A methionine lies amid the helical surface targeted here, an oily side chain in largely polar and charged surroundings. It belongs to gamma-soluble NSF attachment protein from the grass family, Poaceae, and the binder was a nanobody. All structures and binding effects below are model predictions, and experiments might tell a different story.

Target sequence: VPCVQAYLSAIIIYLYAHDFQQAQKCYNDCSEVQGFLSSDQNRCAMKLLSAYEEGDAEEIKRAAQSSAINHLDHVVIRLARKLPTGDLQAIKKDVGGDDGDSLDEDDLT

Starting nanobody: QVQLVESGGGLVQVGGSLRLSCVVSGSIPSINFIGWYRQAPGKRREMVADIDSGGSTDYAGSVKGRFTISRDNAKKTSYLQMNNVKPEDTGVYYCRLYSQGFYWGQGTQVTVSS

A model of the two together, with the target as the first chain:
Amino acid sequence: VPCVQAYLSAIIIYLYAHDFQQAQKCYNDCSEVQGFLSSDQNRCAMKLLSAYEEGDAEEIKRAAQSSAINHLDHVVIRLARKLPTGDLQAIKKDVGGDDGDSLDEDDLT
Amino acid sequence: QVQLVESGGGLVQVGGSLRLSCVVSGSIPSINFIGWYRQAPGKRREMVADIDSGGSTDYAGSVKGRFTISRDNAKKTSYLQMNNVKPEDTGVYYCRLYSQGFYWGQGTQVTVSS
């Protein structure tokens, strides 16, 4: 359902912008929408929010690779791949990683 | 007000079984997910299993095939059946509810002895 994809996209955008409160508010708003509760997008959104609440950088990366994200607009998919994973551990973003030669997606924030 | 009460924890021998329960009480619109998390001493809390309102489940790789999550919507209860337990299963097990927000139980201790 397009509405459900739009909610997942918004949540990803808020998380990329470091606005966990708005991401959580968006999830709460969409949890009352028919169709969302039984969707793959619901589980993906829940996993992302949970990983940020726990500060679990590896789970953020794993959840961002969910198949539910692969159906979103390409800009949102790239944001999901670059979600901030915080300062809770030394993050080996190496490094073959998202900071290579592509600069345009990192400027959305 | 929403309350989550875990029970069923305790001491269990390696290879044994234990069943944890989580009862949700209070007024809550819809329960999107019920999940079980655990925290071993000195480690971060990790997901063990979760189940959505339609019965679809997800498991951590370390427990897949040994643990089974279920839910009884009429009783607002989730169960975690732990079979063939190993020493690494020792920790505090928390029930977590996802509905218009995240809610945690107080946790129940599981200790696997050899």

Numbering runs sequentially along each chain, without an antibody scheme. At the start, the binder's F33 (CDR1) and Y98 (CDR3) rested against that methionine, the target's M46. Binder aspartates in CDR2 paired with the target's R43 and K47. Each design was built on the baseline, the best design so far.

## Design 1

The predicted outcome of Y98->R was an improvement in target engagement. Tyrosine had leaned on the target's M46. Arginine kept that contact, lay against Y27 and hydrogen-bonded to Q24 and N28, probably because its long stem ends in hydrogen-bond donors. Elsewhere, the binder's R44 gained a salt bridge to the target's D56, while binder Q100 lost its hydrogen bond to target E32. This became the baseline.

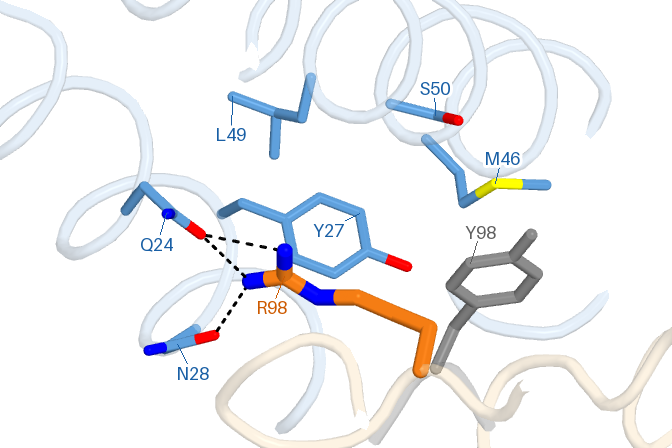
Y98->R near target Q24, Y27, N28 and M46, with the old side chain gray, the new one orange and target residues blue. These views use one predicted model apiece and draw its polar contacts as dashes; only those that persist from model to model count as bonds in the text.

## Design 2

With D50->Q + D52->Q + D58->W + Q100->H in place, the modelled binder fell far below the baseline. No reliable pose emerged, so the new contacts were unknown. Removing three CDR2 aspartates sacrificed salt bridges to the target's R43 and K47, a plausible cost, though the CDR3 replacement beside its N28 could also have contributed.

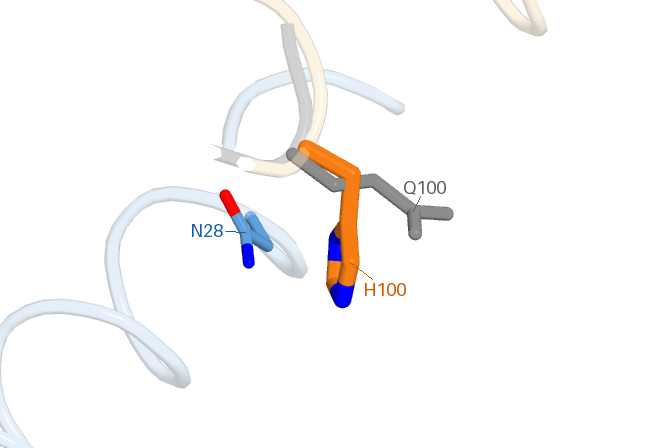
Q100->H beside target N28, overlaid on the baseline pose.

## Design 3

The outcome of F33->I + D50->S + D58->N + S99->A was a large predicted loss of binding, with no dependable placement. The binder's F33 had covered the target's N42, R43 and M46, a span that isoleucine may fill poorly. The aspartates pairing with target K47 also disappeared, leaving several possible causes.

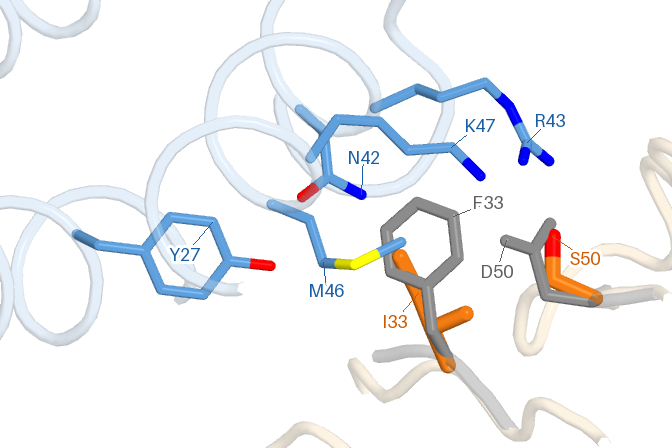
F33->I + D50->S near target R43, M46 and K47, overlaid on the baseline pose.

## Design 4

When N32->F + F33->Y + S53->D + F102->L went in, predicted affinity fell sharply and the pose became uncertain. The binder's N32 had hydrogen-bonded to the target's Y27, which a phenylalanine side chain cannot do. Binder F102 had spread across target M46, L49, S50 and E53, and leucine offers less surface.

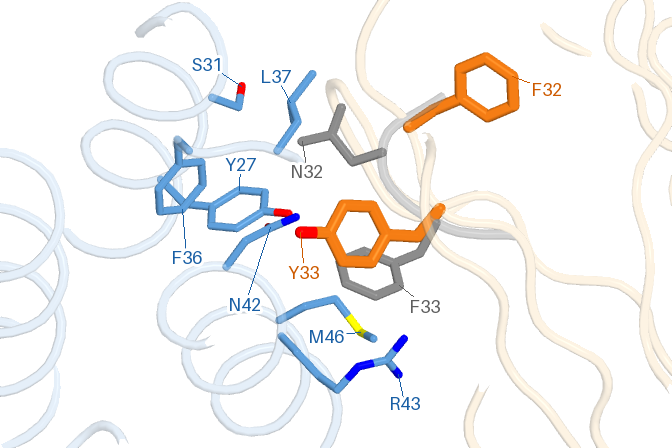
F33->Y + N32->F near target Y27, L37 and M46, overlaid on the baseline pose.

## Design 5

Given F33->Y + D50->S + S53->Y + R96->F, the target was predicted to find the binder a much looser partner. No convincing complex formed in the model. The binder's R96, in CDR3, had hydrogen-bonded to the target's S50 and paired with E53 and E54. Those links went together with the salt bridges from binder D50, while position 33 acquired a hydroxyl that may have been hard to accommodate.

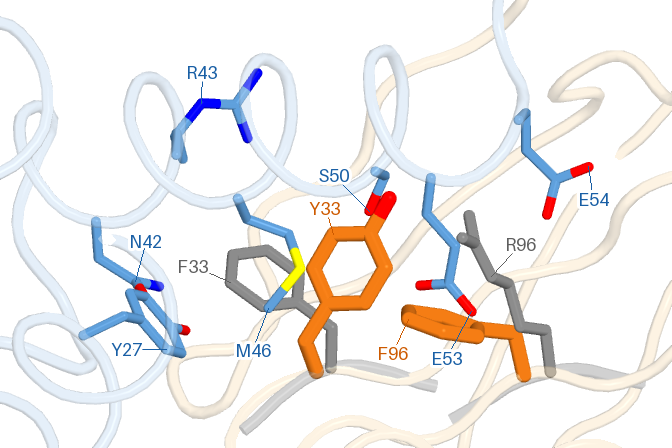
F33->Y + R96->F near target M46, S50, E53 and E54.

## Design 6

Engineered into the baseline, F33->S + F102->W greatly loosened predicted binding and left the pose unresolved. Both original rings had touched the target's M46. Serine probably left a gap, and tryptophan may have been too bulky, but their effects could not be separated.

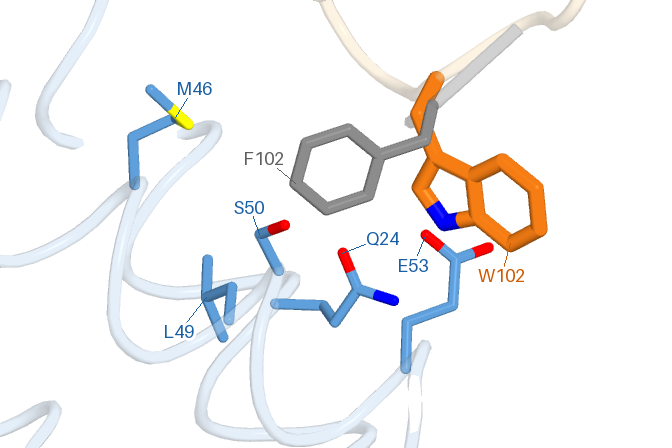
F102->W near target M46, L49 and E53, overlaid on the baseline pose.

## Design 7

For F33->S + S56->E + R96->N + R98->W, the computed outcome was a steep loss of engagement, without a trustworthy pose. Besides removing the binder's ring at 33, this gave up the arginines that reached the target's Q24, N28, E53 and E54. Binder S56 had bonded to target R43 through backbone, a contact glutamate need not have broken.

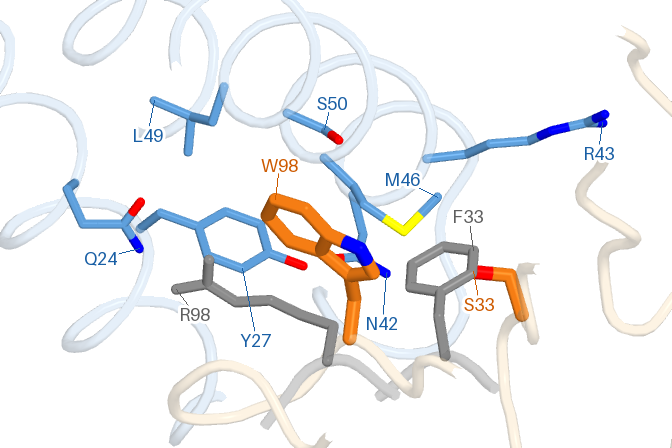
R98->W + F33->S near target Q24, Y27, R43 and M46.

## Design 8

Carrying N32->Y + D50->N + F102->Y, the binder appeared in the model to underperform the baseline badly. It could not be placed with confidence. Asparagine lacks the charge that had paired with the target's R43 and K47. Even the conservative replacement at 102 brought a polar hydroxyl toward its oily M46 and L49, and tyrosine at 32 added bulk beside its Y27.

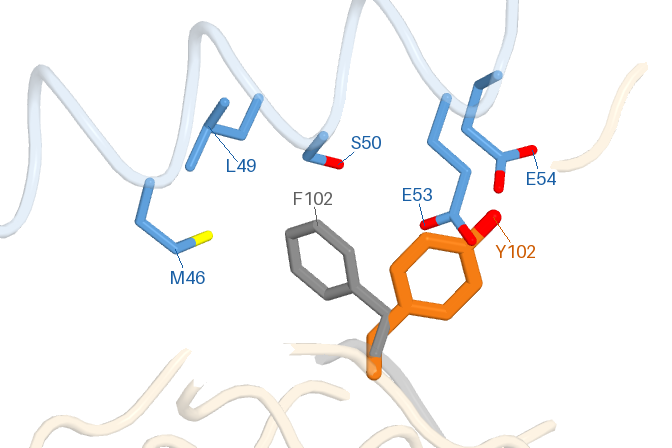
F102->Y near target M46, L49 and E53, overlaid on the baseline pose.

## Design 9

S53->A + Q100->N produced a predicted gain in binding. Alanine, like the CDR2 serine before it, only grazed the target's L37. The shorter asparagine kept the backbone hydrogen bond to target N28 but no longer nestled against it. These contacts did not explain the gain. Both replacements entered the baseline.

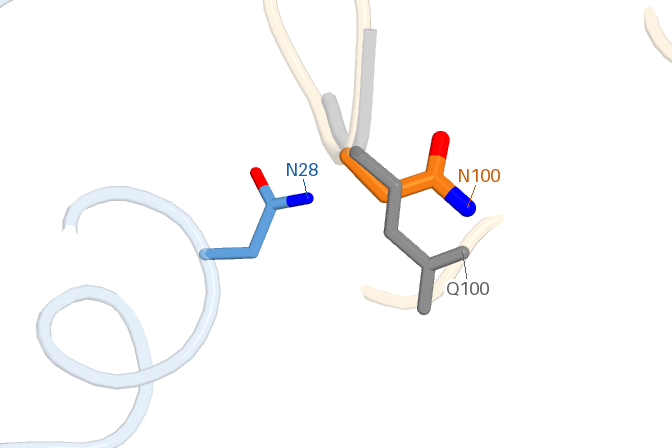
Q100->N beside target N28.

## Design 10

Putting in F33->H + R98->V + F102->Q made predicted affinity drop steeply, and no credible pose remained. All three original side chains had touched the target's M46. More polar residues at 33 and 102, with a short valine at 98, probably covered it poorly.

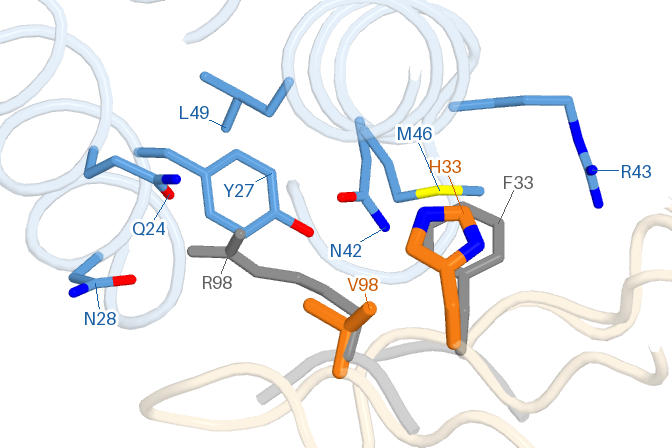
F33->H + R98->V near target Y27, N28 and M46, overlaid on the baseline pose.

## Design 11

With R98->Y engineered in, the target was expected to find the binder a far looser partner. The restored tyrosine still met the target's Y27 and hydrogen-bonded to N28, but lacked arginine's contacts with Q24 and M46. The binder's N32 also lost a hydrogen bond to target S31. As in design 1, arginine was favored in these surroundings, perhaps for its reach.

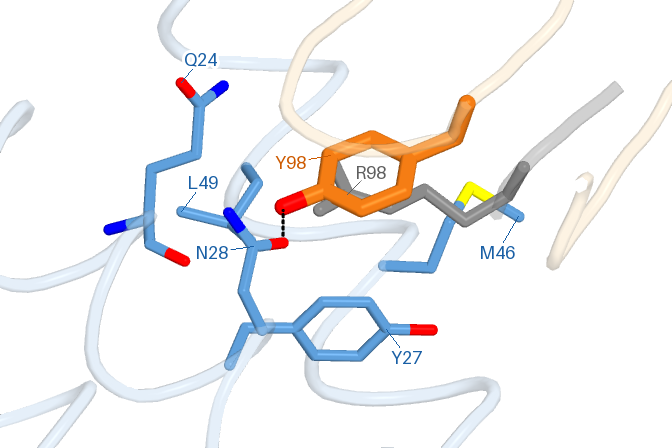
R98->Y near target Q24, Y27, N28 and M46.

## Design 12

Added to the baseline, R98->T + F102->K loosened computed binding severely, leaving no settled pose. Threonine was probably too short to bridge the target's Q24, N28 and M46 as arginine had. Lysine put a charge where a ring had covered target M46 and L49, and nearby E53 apparently offered too little compensation.

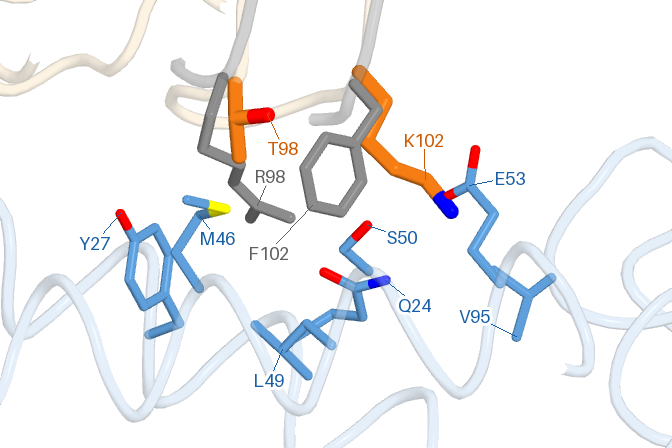
F102->K + R98->T near target Q24, M46, L49 and E53, overlaid on the baseline pose.

## Design 13

The predicted outcome of D52->M + R96->L + R98->Y was better engagement. Aspartate at 52 had only skimmed the target, whereas methionine lay against its N42, R43 and M46. Leucine gave up arginine's polar links to target S50 and E54 and rested against E53. Tyrosine now touched target Q24, Y27 and M46, hydrogen-bonding to N28 and the backbone of Q24.

The binder's framework Y37 and R45 also settled against target E54, while binder N32 lost contacts with target S31 and L37. Since R98->Y alone had fared poorly, its partners presumably made the difference, perhaps through added nonpolar contact. All three were carried forward.

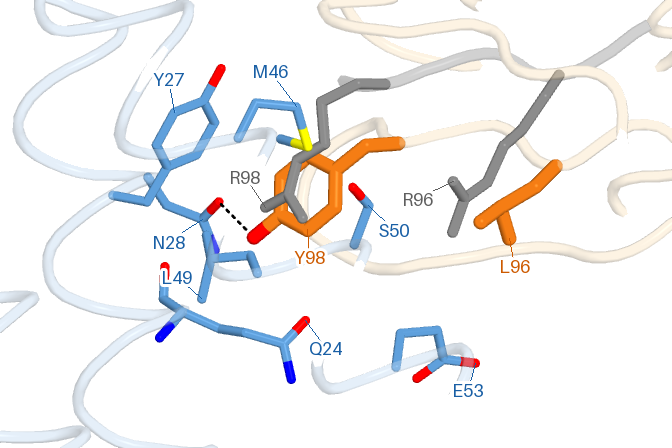
R98->Y + R96->L near target Q24, Y27, M46 and E53.

## Design 14

With D50->Y + G54->A + Y98->H + N100->D in place, the binder was predicted to trail the baseline by far, and its position was uncertain. Histidine may have been too small to span the target's Q24, Y27 and M46 as tyrosine had. CDR2 meanwhile gained bulk and lost the salt bridges from D50 to target R43 and K47.

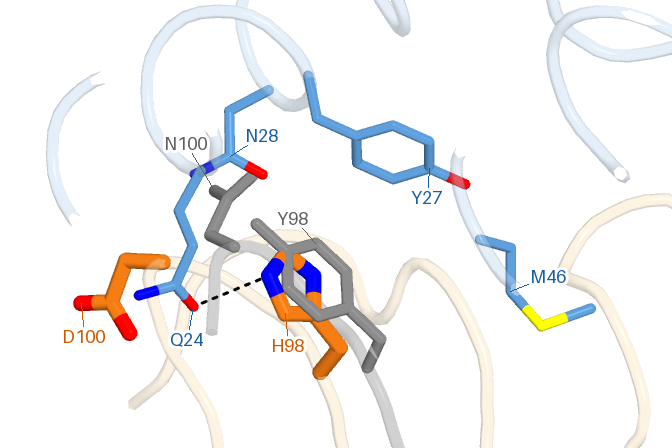
Y98->H + N100->D near target Q24, Y27, N28 and M46.

## Design 15

The result of S30->I + D50->S + N100->R + G101->I was a gain in modelled binding. In CDR1, serine had made no lasting contact, while isoleucine found a hydrophobic partner in the target's L37. Arginine kept contact with target N28 and added a backbone hydrogen bond to it. Position 101 still only brushed target Q24, and binder F102 lost its contact with that residue.

Serine at 50 gave up the salt bridges to target R43 and K47, so these were dispensable here, although every earlier design replacing D50 had scored poorly. No single replacement could be credited, and all four joined the baseline.

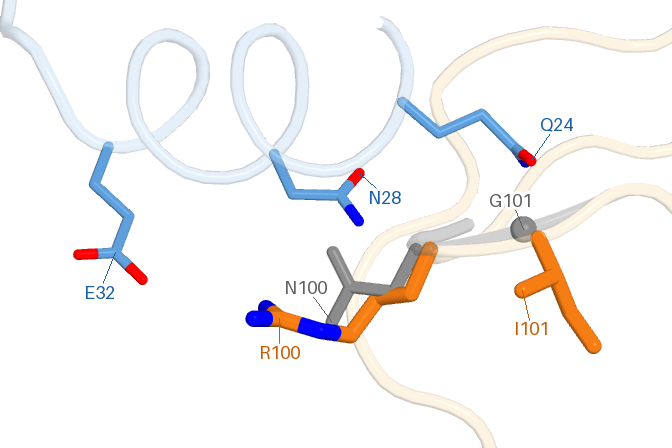
N100->R + G101->I near target Q24, N28 and E32.

## Design 16

When Y98->N + I101->L + F102->I were introduced, predicted affinity fell a long way, with no reliable pose. The binder's Y98 had spanned the target's Q24, Y27, N28 and M46, and its F102 had covered target F20, M46, L49, S50 and E53. Shrinking both rings probably mattered more than changing peripheral position 101.

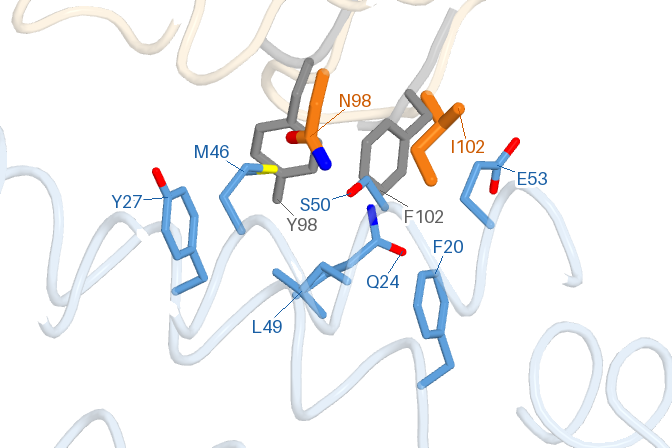
F102->I + Y98->N near target F20, Y27, M46 and L49, overlaid on the baseline pose.

## What the target favors

Design 15 was the best overall, with a confidently modelled interface and far better predicted binding than the start.

Final nanobody: QVQLVESGGGLVQVGGSLRLSCVVSGSIPIINFIGWYRQAPGKRREMVASIMAGGSTDYAGSVKGRFTISRDNAKKTSYLQMNNVKPEDTGVYYCLLYSRIFYWGQGTQVTVSS

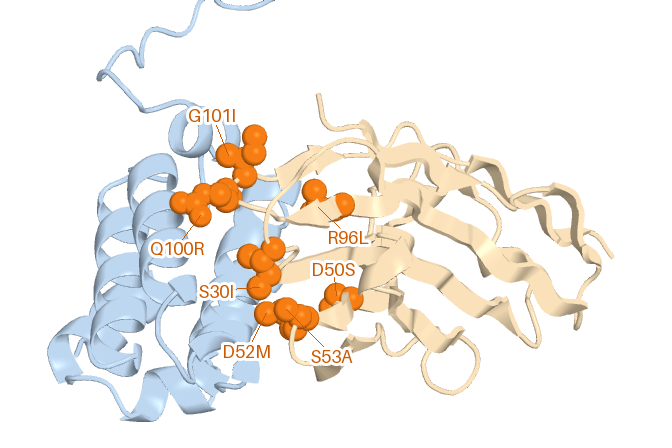
The final complex, with the target pale blue, the binder pale orange and side chains differing from the start as orange spheres.

The predictions favor surrounding the target's M46 with large, mostly nonpolar side chains: binder F33, M52, Y98 and F102. Position 98 appears to need both reach and hydrogen bonding toward target N28. Arginine served better at first, and tyrosine worked alongside M52 and L96.

Around this core, the favored design set I30 against target L37, L96 and framework W104 against target E53, and the backbone of R100 against target N28. Salt bridges remained from binder R45 to target E54 and from binder D58 to target K47, although D58 also sat near the like-charged target E59.

The predictions argue against short side chains at 98 and against replacing F33 or F102, even with other aromatics. Every such design fared far worse, though each carried other replacements, so the individual costs remain uncertain.